# Mutating a minibinder against an ArsR-family regulator

The target is an ArsR-family transcriptional regulator from Tissierellia.

Target sequence: MIDIFKALGDENRMRLVNLLIHAELCVCEIEVMLDLNQSNISRHLKKLKDAGIISSSKDAQWIHYKISDKFINENGLLYNYLELEMQKDKILQGDLNRYMKYKNSNLNCQYIREDKDMVLEMIR

Starting binder: NPEEEEAELRDLADEIIEYVLNFFQNHGGGEVRYRVEDGELYFKVSPEDAELLYNGLRFMSENMDFSPLQQRYLDRVIARARAQIQ

The two are predicted to dock like this:
């Protein structure tokens, strides 16, 4: 329990959790949605994974991250509280708006790898 | 104690592997093979990707905080990667 709250006690990790509540994402997608570099995101993902909040899987050559099913099942009240409270935050809403633009544009990790600046402009 | 240090370094090796895989995905690198032998992490990549591997590990070292034990371990991984460039 304490490890979960320690992992959630960071602004950027809350931004990650909010995105991952809504989508299964790879690192390059998270980079463009949060405007963070890979080293920052990797350390945050590690802390969330060590606390059991998220899990990863590999599909072909892409590593994807999502909220852990075990976390949802064992911490359902906390999960529901986070989901409801995060909707009230302007920064987290901004991150979700970029996710929605990304989702609606038929973009993917391959497009980000080929032209990151184009993707950033399309989801601004 | 030595058992805690071994566990810390195994966890670090896993972290380095995941970071390198993501780095290669993000930068168009090819296949990354790796093994852990007697607690030491070894990467094998194509000759054309040797510099990419080195750059990724250097970026990790420069932009993340590590304990002295972890940094010495990562420095050995970086040195092995550098030796593959030529």
């Amino acid at each position: 329990m304490i490890d979960i709250f320690k992992a959630l006690g960071d602004e950027n990790r809350m931004r990650l959790v909010n995105l991952l509540i809504h989508a299964e994402l790879c690192v390059c997608e998270i980079e463009v949605m949060l405007d963070l570099n890979q080293s920052n995101i990797s350390r945050h993902l590690k802390k969330l994974k060590d606390a059991g909040i998220i899990s990863s899987s590999k599909d072909a050559q892409w590593i994807h991250y999502k909220i852990s099913d075990k976390f949802i099942n064992e911490n359902g009240l906390l999960y529901n509280y986070l989901e409801l409270e995060m909707q009230k935050d302007k920064i987290l809403q901004g991150d979700l708006n970029r996710y929605m633009k990304y989702k609606n544009s038929n973009l993917n990790c391959q497009y980000i790898r080929e032209d990151k600046d184009m993707v950033l402009e399309m989801i601004r | 104690n030595p058992e805690e240090e071994e566990a810390e370094l195994r966890d670090l090796a896993d972290e380095i592997i995941e970071y390198v895989l993501n780095f290669f995905q993000n930068h168009g690198g090819g296949e990354v093979r790796y093994r852990v032998e007697d607690g030491e992490l070894y990467f094998k990549v194509s000759p054309e990707d040797a510099e990419l591997l080195y750059n990724g590990l250097r970026f990790m070292s420069e932009n993340m905080d590590f304990s002295p034990l972890q940094q010495r371990y990562l420095d050995r991984v970086i040195a092995r990667a550098r030796a593959q460039i030529q």

Every structure and every effect on binding described here is predicted by computation, not measured.

## The middle of the binder's first helix

Trial 1 makes the mutation Y19L in the starting design, the first parent, and predicted affinity is lower. The binder's Y19 lies against target Q38, S39 and S42, and shares a backbone hydrogen bond with Q38. The leucine variant cannot be placed reliably on the target, so its contacts are unknown. Leucine is hydrophobic but has neither the flat ring nor the hydroxyl of tyrosine, and either could matter on this polar patch.

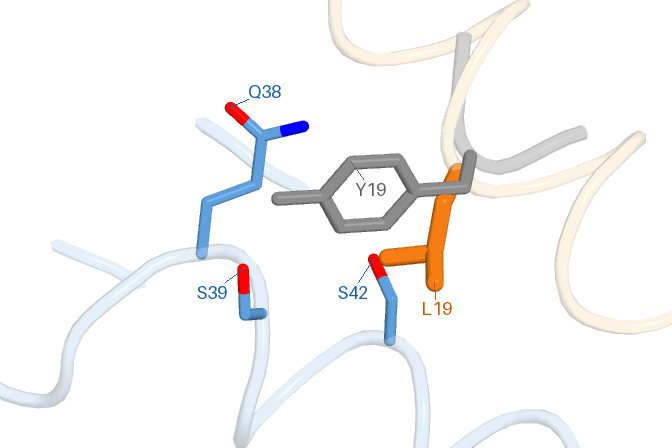
Y19L beside target Q38, S39 and S42, with the old side chain in gray, the new one in orange and target residues in blue. Only one of the repeated predictions is pictured each time, with dashes for its possible hydrogen bonds; the discussion ignores those that don't recur across predictions.

Trial 2, E15D, is expected to hurt. One turn earlier in the same helix, the parent's E15 forms a salt bridge with target R43 and rests against target K46. Aspartate keeps the negative charge on a side chain one carbon shorter. Lost reach is a plausible cause, though the variant yields no dependable complex in which to check it.

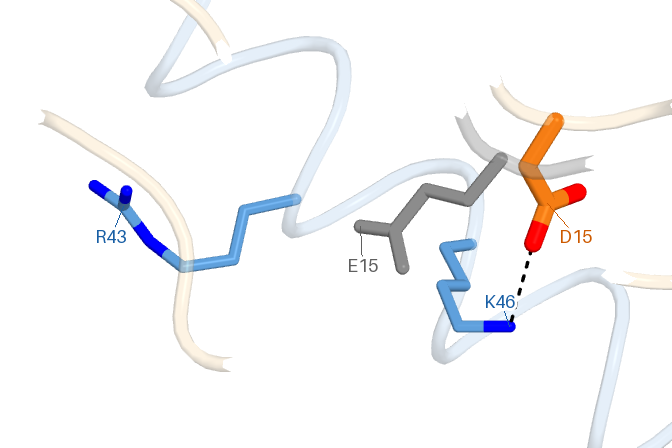
E15D with target R43 and K46.

In trial 3, E18P is predicted to diminish binding. The binder's E18 pairs with the charge of target K49, and it both touches and hydrogen-bonds to target Y65. How the variant would sit is uncertain. Proline cannot supply those polar interactions, and because it lacks a backbone amide hydrogen, it may also distort the helix.

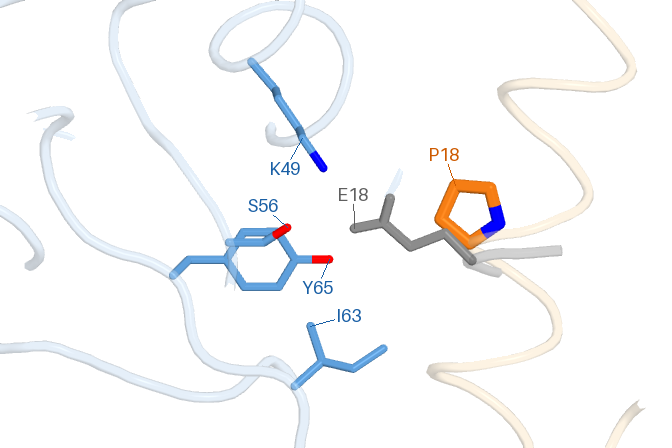
E18P with target K49, S56, I63 and Y65.

Trial 4 changes the same position with E18R, and predicted affinity is lower than the parent's. Arginine is comfortable in a helix, but it brings a positive charge to the spot where glutamate pairs with target K49. Repulsion is a reasonable inference, although no trustworthy bound structure emerges to show it.

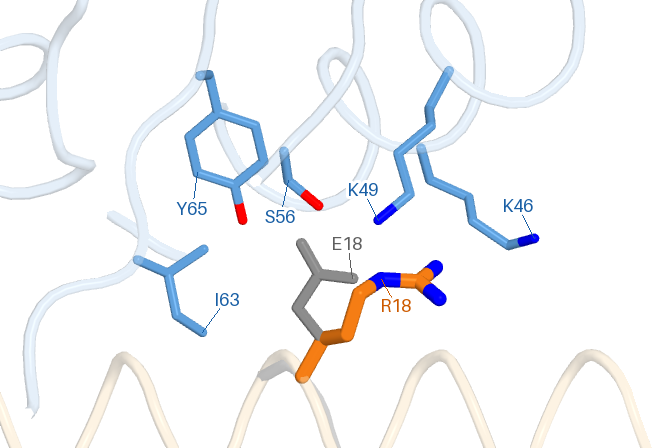
E18R laid onto the parent's pose, with target K46, K49, S56, I63 and Y65.

Y19M, in trial 5, is expected to hurt. Methionine is long and flexible, yet the variant finds no convincing fit to replace that of tyrosine against target Q38, S39 and S42. Together with the leucine result, this suggests that hydrophobic character alone is not enough here. The starting design remains the parent.

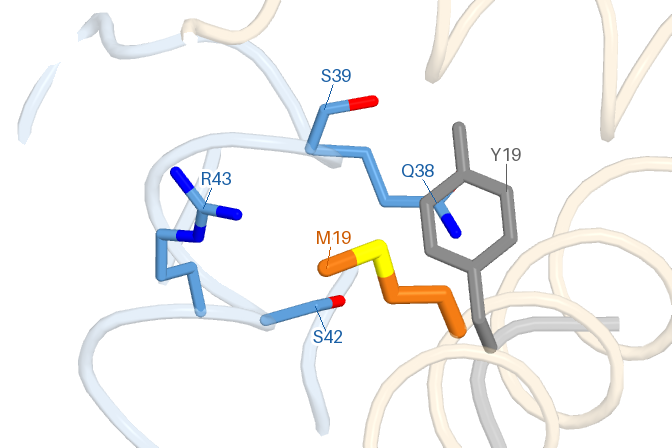
Y19M with target Q38, S39, S42 and R43.

## The end of the first helix, facing target C28 and E31

Trial 6 introduces N26Q, which is predicted to diminish binding. The parent's N26 sits against target C28 and hydrogen-bonds to target E31 and Q38. Glutamine carries the same amide one carbon farther out, which may be more length than the site accommodates. The variant's placement is too uncertain to confirm this.

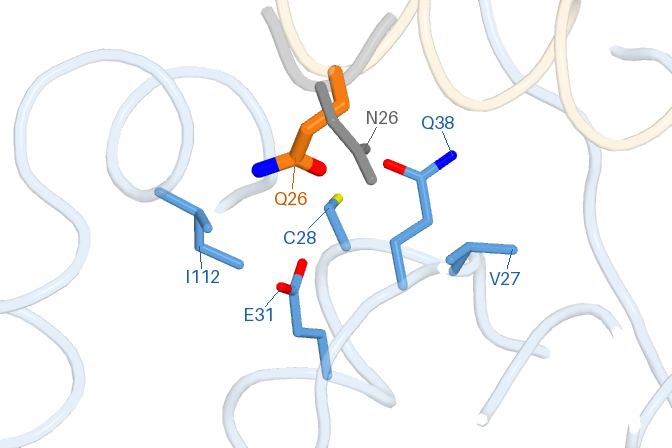
N26Q with target V27, C28, E31, Q38 and I112.

With N26T in trial 7, predicted affinity is higher. Threonine gives up the hydrogen bonds of asparagine and only grazes target C28, E31, Q38 and R113. Elsewhere, binder Y19 trades its packing against target S39 for a hydrogen bond, while binder Q25 loses its contact with target Q61 and its hydrogen bond to the backbone of target I63. These changes do not readily explain the gain, though a compact side chain may let the helix settle more comfortably. N26T is carried forward in the new parent.

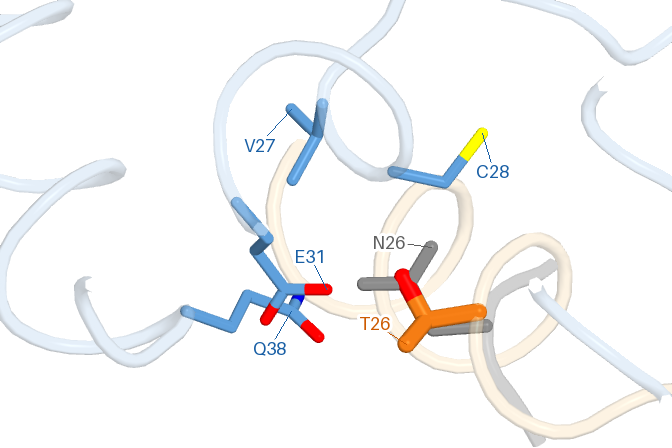
N26T with target V27, C28, E31 and Q38.

## The second helix, facing target S39

Trial 8 adds F59D, and it is predicted to boost binding. In the binder's second helix, the old phenylalanine and the new aspartate both merely brush target S39. Around them, binder Y19 goes back from hydrogen bonding to packing against S39, binder L21 meets target Q61, and binder N63 gains a backbone hydrogen bond with target R43. The salt bridge from binder E15 to R43 drops out, as does a backbone hydrogen bond between binder Q25 and target R113.

A small acidic side chain may suit this polar, positively charged neighborhood better than a large hydrophobic ring, but no direct contact establishes that. The parent is now N26T+F59D.

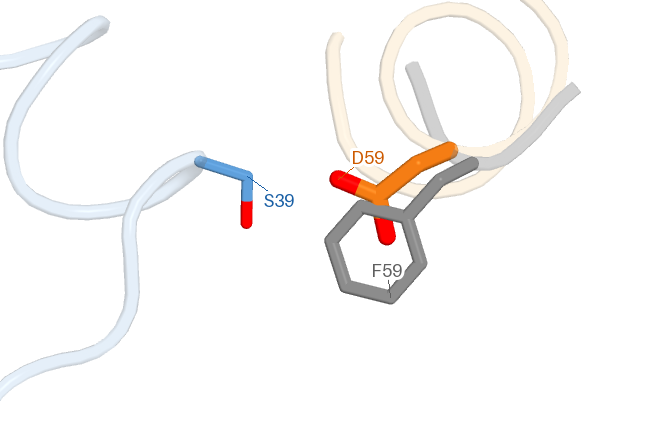
F59D with target S39.

## Along the binding face of the first helix

Trial 9, L21M, leaves predicted affinity about the same. The binder's L21 lies against target K58, Q61 and I63, and methionine keeps Q61 and I63. Binder N22 and T26 gain contact with target Q38, while hydrogen bonds are lost between binder G30 and target Q61 and between binder Y34 and target K58. The gains and losses may offset each other, and the parent keeps leucine.

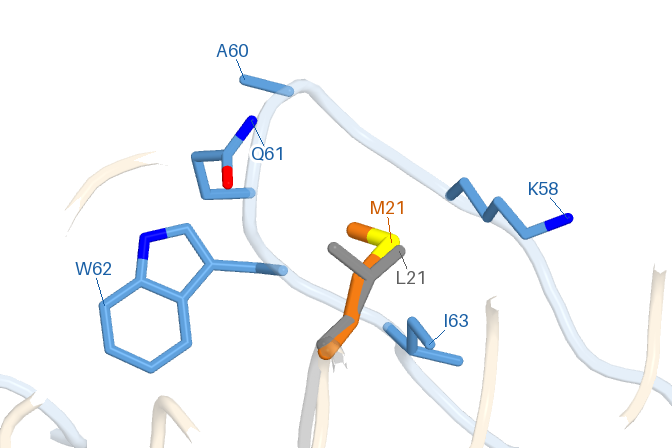
L21M with target K58, A60, Q61, W62 and I63.

In trial 10, Y19P gives a far lower predicted affinity. The ring that covers target Q38, S39 and S42 is gone, and no reliable bound arrangement is found. Proline probably does double damage, removing a central side chain while disturbing the helix that presents its neighbors.

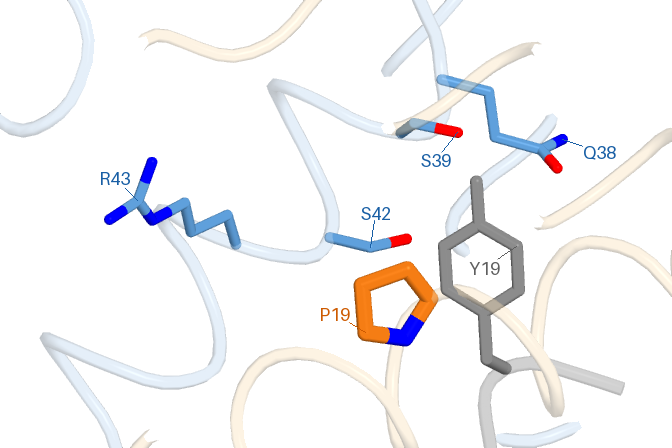
Y19P with target Q38, S39, S42 and R43.

E18D, in trial 11, is expected to make little difference. The parent's glutamate forms a salt bridge with target K49, lies against target I63 and Y65, and hydrogen-bonds to Y65. Aspartate retains only I63 from that set but finds a new salt bridge with target K58, which loses its hydrogen bond to binder Y34. With another lysine in reach, an acid of either length appears to serve, where proline and arginine do not. E18 stays in the parent.

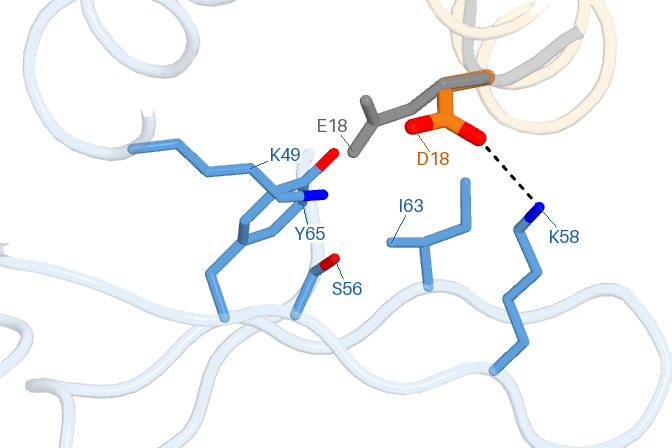
E18D with target K49, S56, K58, I63 and Y65.

Trial 12 repeats Y19L, now on the N26T+F59D parent, and it is predicted to diminish binding greatly. This time the variant's contacts can be read. Leucine touches only target S42, giving up the packing against target Q38 and S39 and the backbone hydrogen bond with Q38. Binder D59 picks up a hydrogen bond to S39, which apparently does not compensate. This supports the idea that tyrosine matters because it spans the whole patch.

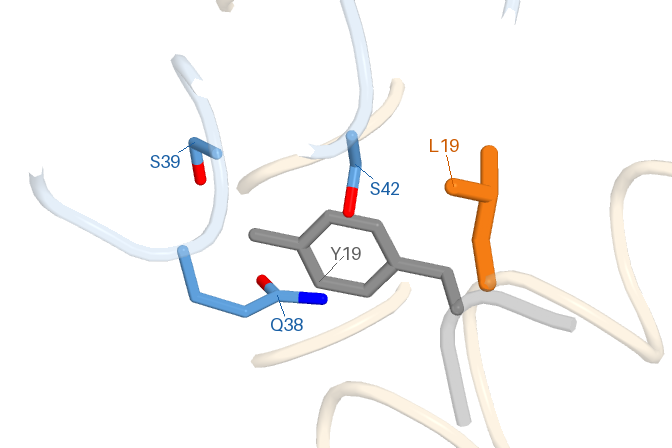
Y19L with target Q38, S39 and S42.

For F23M in trial 13, predicted affinity is essentially unchanged. The binder's F23 rests on target Q38, which methionine hardly reaches. Binder E15 regains its salt bridge with target R43, and binder Q25 its backbone hydrogen bond with target R113, while binder T26 loses contact with target C28. The backbone hydrogen bond with R43 passes from binder N63 to D65. An aromatic ring seems less important here than at position 19, but the mutation brings no advantage and is not kept.

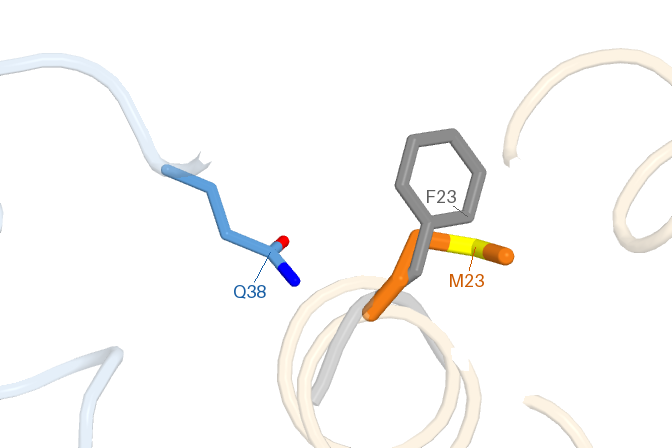
F23M with target Q38.

## Opposite the target's strands

Trial 14 makes Q25R, which is expected to hurt badly. Near the end of the first helix, binder Q25 leans on target W62. Arginine is longer and positively charged, so it could crowd this site or be repelled by target R113, which Q25 reaches in some earlier designs. Both ideas are tentative, because the variant has no well-defined position on the target.

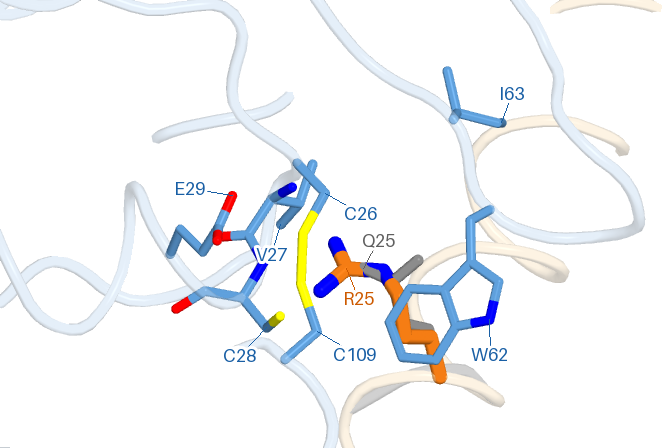
Q25R laid onto the parent's pose, with target C26, V27, C28, E29, W62, I63 and C109.

Predicted affinity is much lower with Y34D, the mutation in trial 15. Y34 extends from the binder's first strand to hydrogen-bond with target K58. An aspartate might seem a natural partner for lysine, but it is much shorter than tyrosine and is generally unfavorable in a strand, and no credible complex results. Trials 9 and 11 lose the same hydrogen bond at little net cost, so the likelier explanation is that the ring helps support the binder's own structure.

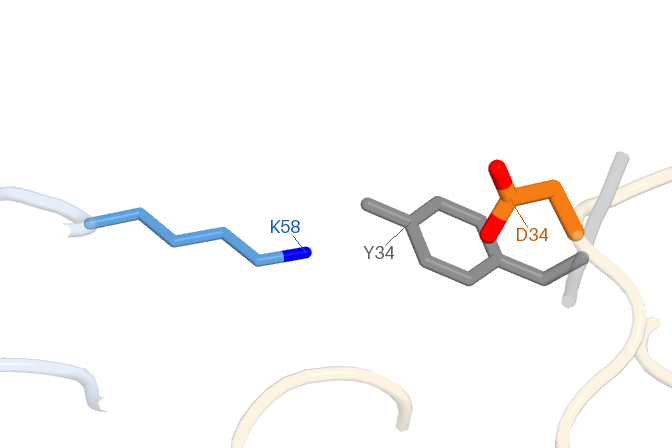
Y34D with target K58.

## Around target S39 and R43

Trial 16, N63G, is expected to help. At the end of the second helix, binder N63 touches target S39 and makes a backbone hydrogen bond with target R43. Glycine keeps only a glancing contact with S39, but binder Y19 gains a hydrogen bond to the backbone of that serine. Glycine can adopt backbone angles that suit a helix end, and removing the side chain may give Y19 room to seat itself. The mutation joins N26T and F59D in the parent.

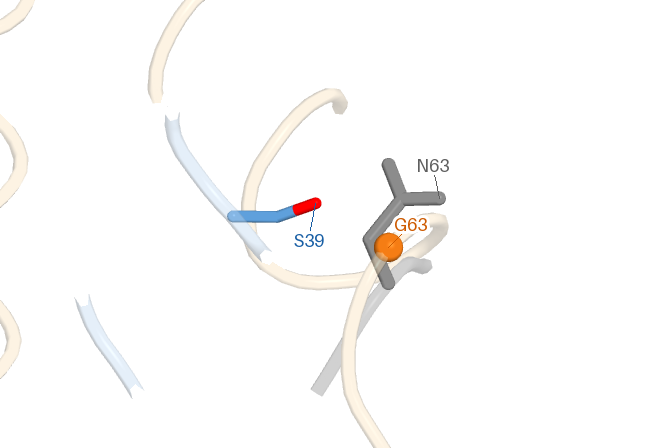
N63G with target S39.

In trial 17, E15Q has no clear effect on predicted affinity. In this parent, E15 is modelled with its salt bridge to target R43 in place, and it also lies along target K46. Glutamine loses the salt bridge but keeps the K46 contact. Trial 2, on an earlier parent, keeps the charge, shortens the side chain and fares worse, so length may matter more than charge at this position. The parent retains E15.

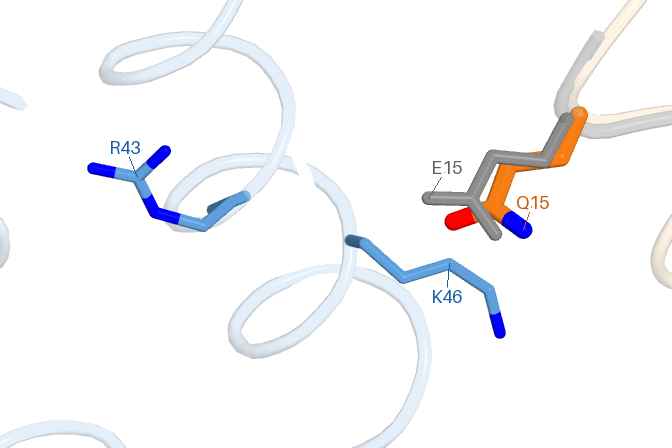
E15Q with target R43 and K46.

## The early turns of the first helix

Trial 18 makes E8I, which is expected neither to help nor to hurt. Neither glutamate nor isoleucine at binder position 8 holds a consistent contact with the target, which probably explains why such a large change in chemistry matters so little. It is not carried forward.

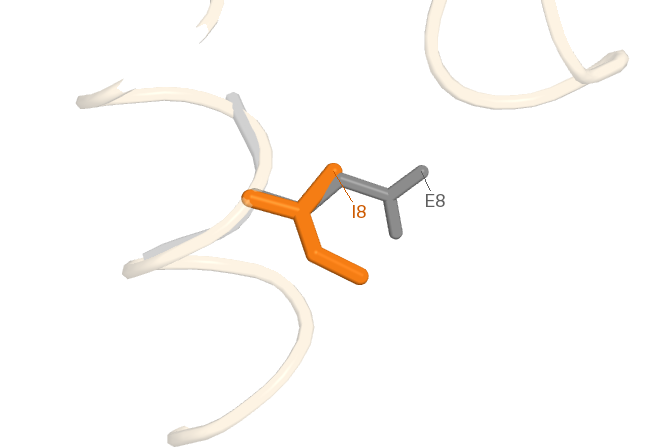
E8I, with no target residue close enough to be drawn.

## The interface as a whole

The best design is N26T+F59D+N63G, and its predicted affinity is far higher than that of the starting design.

Final binder: NPEEEEAELRDLADEIIEYVLNFFQTHGGGEVRYRVEDGELYFKVSPEDAELLYNGLRDMSEGMDFSPLQQRYLDRVIARARAQIQ

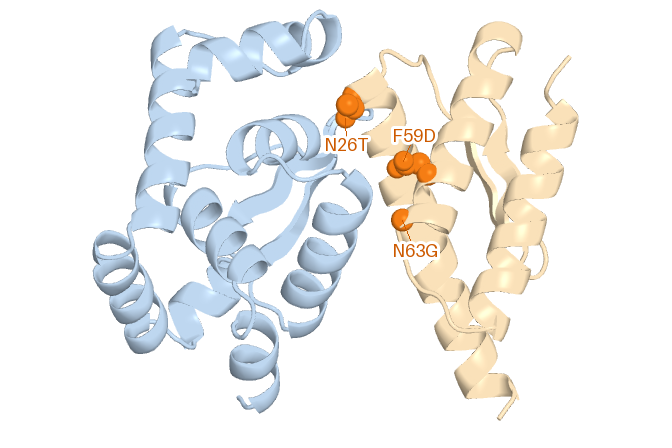
The whole final complex, with the target in pale blue, the binder in pale orange and the mutated residues of N26T+F59D+N63G as orange spheres.

The predictions favor an interface carried mainly by the binder's first helix. At its center, position 19 is best served by tyrosine, which spans target Q38, S39 and S42. Position 18 favors an acid that can pair with target K49 or K58. Position 15 accepts glutamate or glutamine, both long enough to lie along target K46. Binder D11, paired with K46, and binder N22, against target V27 and Y65, also take part, though no trial changes them.

Farther along, hydrophobic side chains at binder positions 21 and 23 meet target Q61 and I63 on one side and Q38 on the other, and each position tolerates methionine. Binder Q25 against target W62 and binder Y34 near target K58 are worth preserving. The binder's loops complete the modelled interface, with G30 and V32 making backbone hydrogen bonds to target Q61, and M64 and D65 engaging target R43.

At the margins, the predictions favor smaller residues that make little contact themselves: threonine at binder position 26, aspartate at 59 and glycine at 63. They disfavor proline in the middle of the first helix, leucine or methionine at 19, arginine at 18 or 25, glutamine at 26, and aspartate at 15 or 34.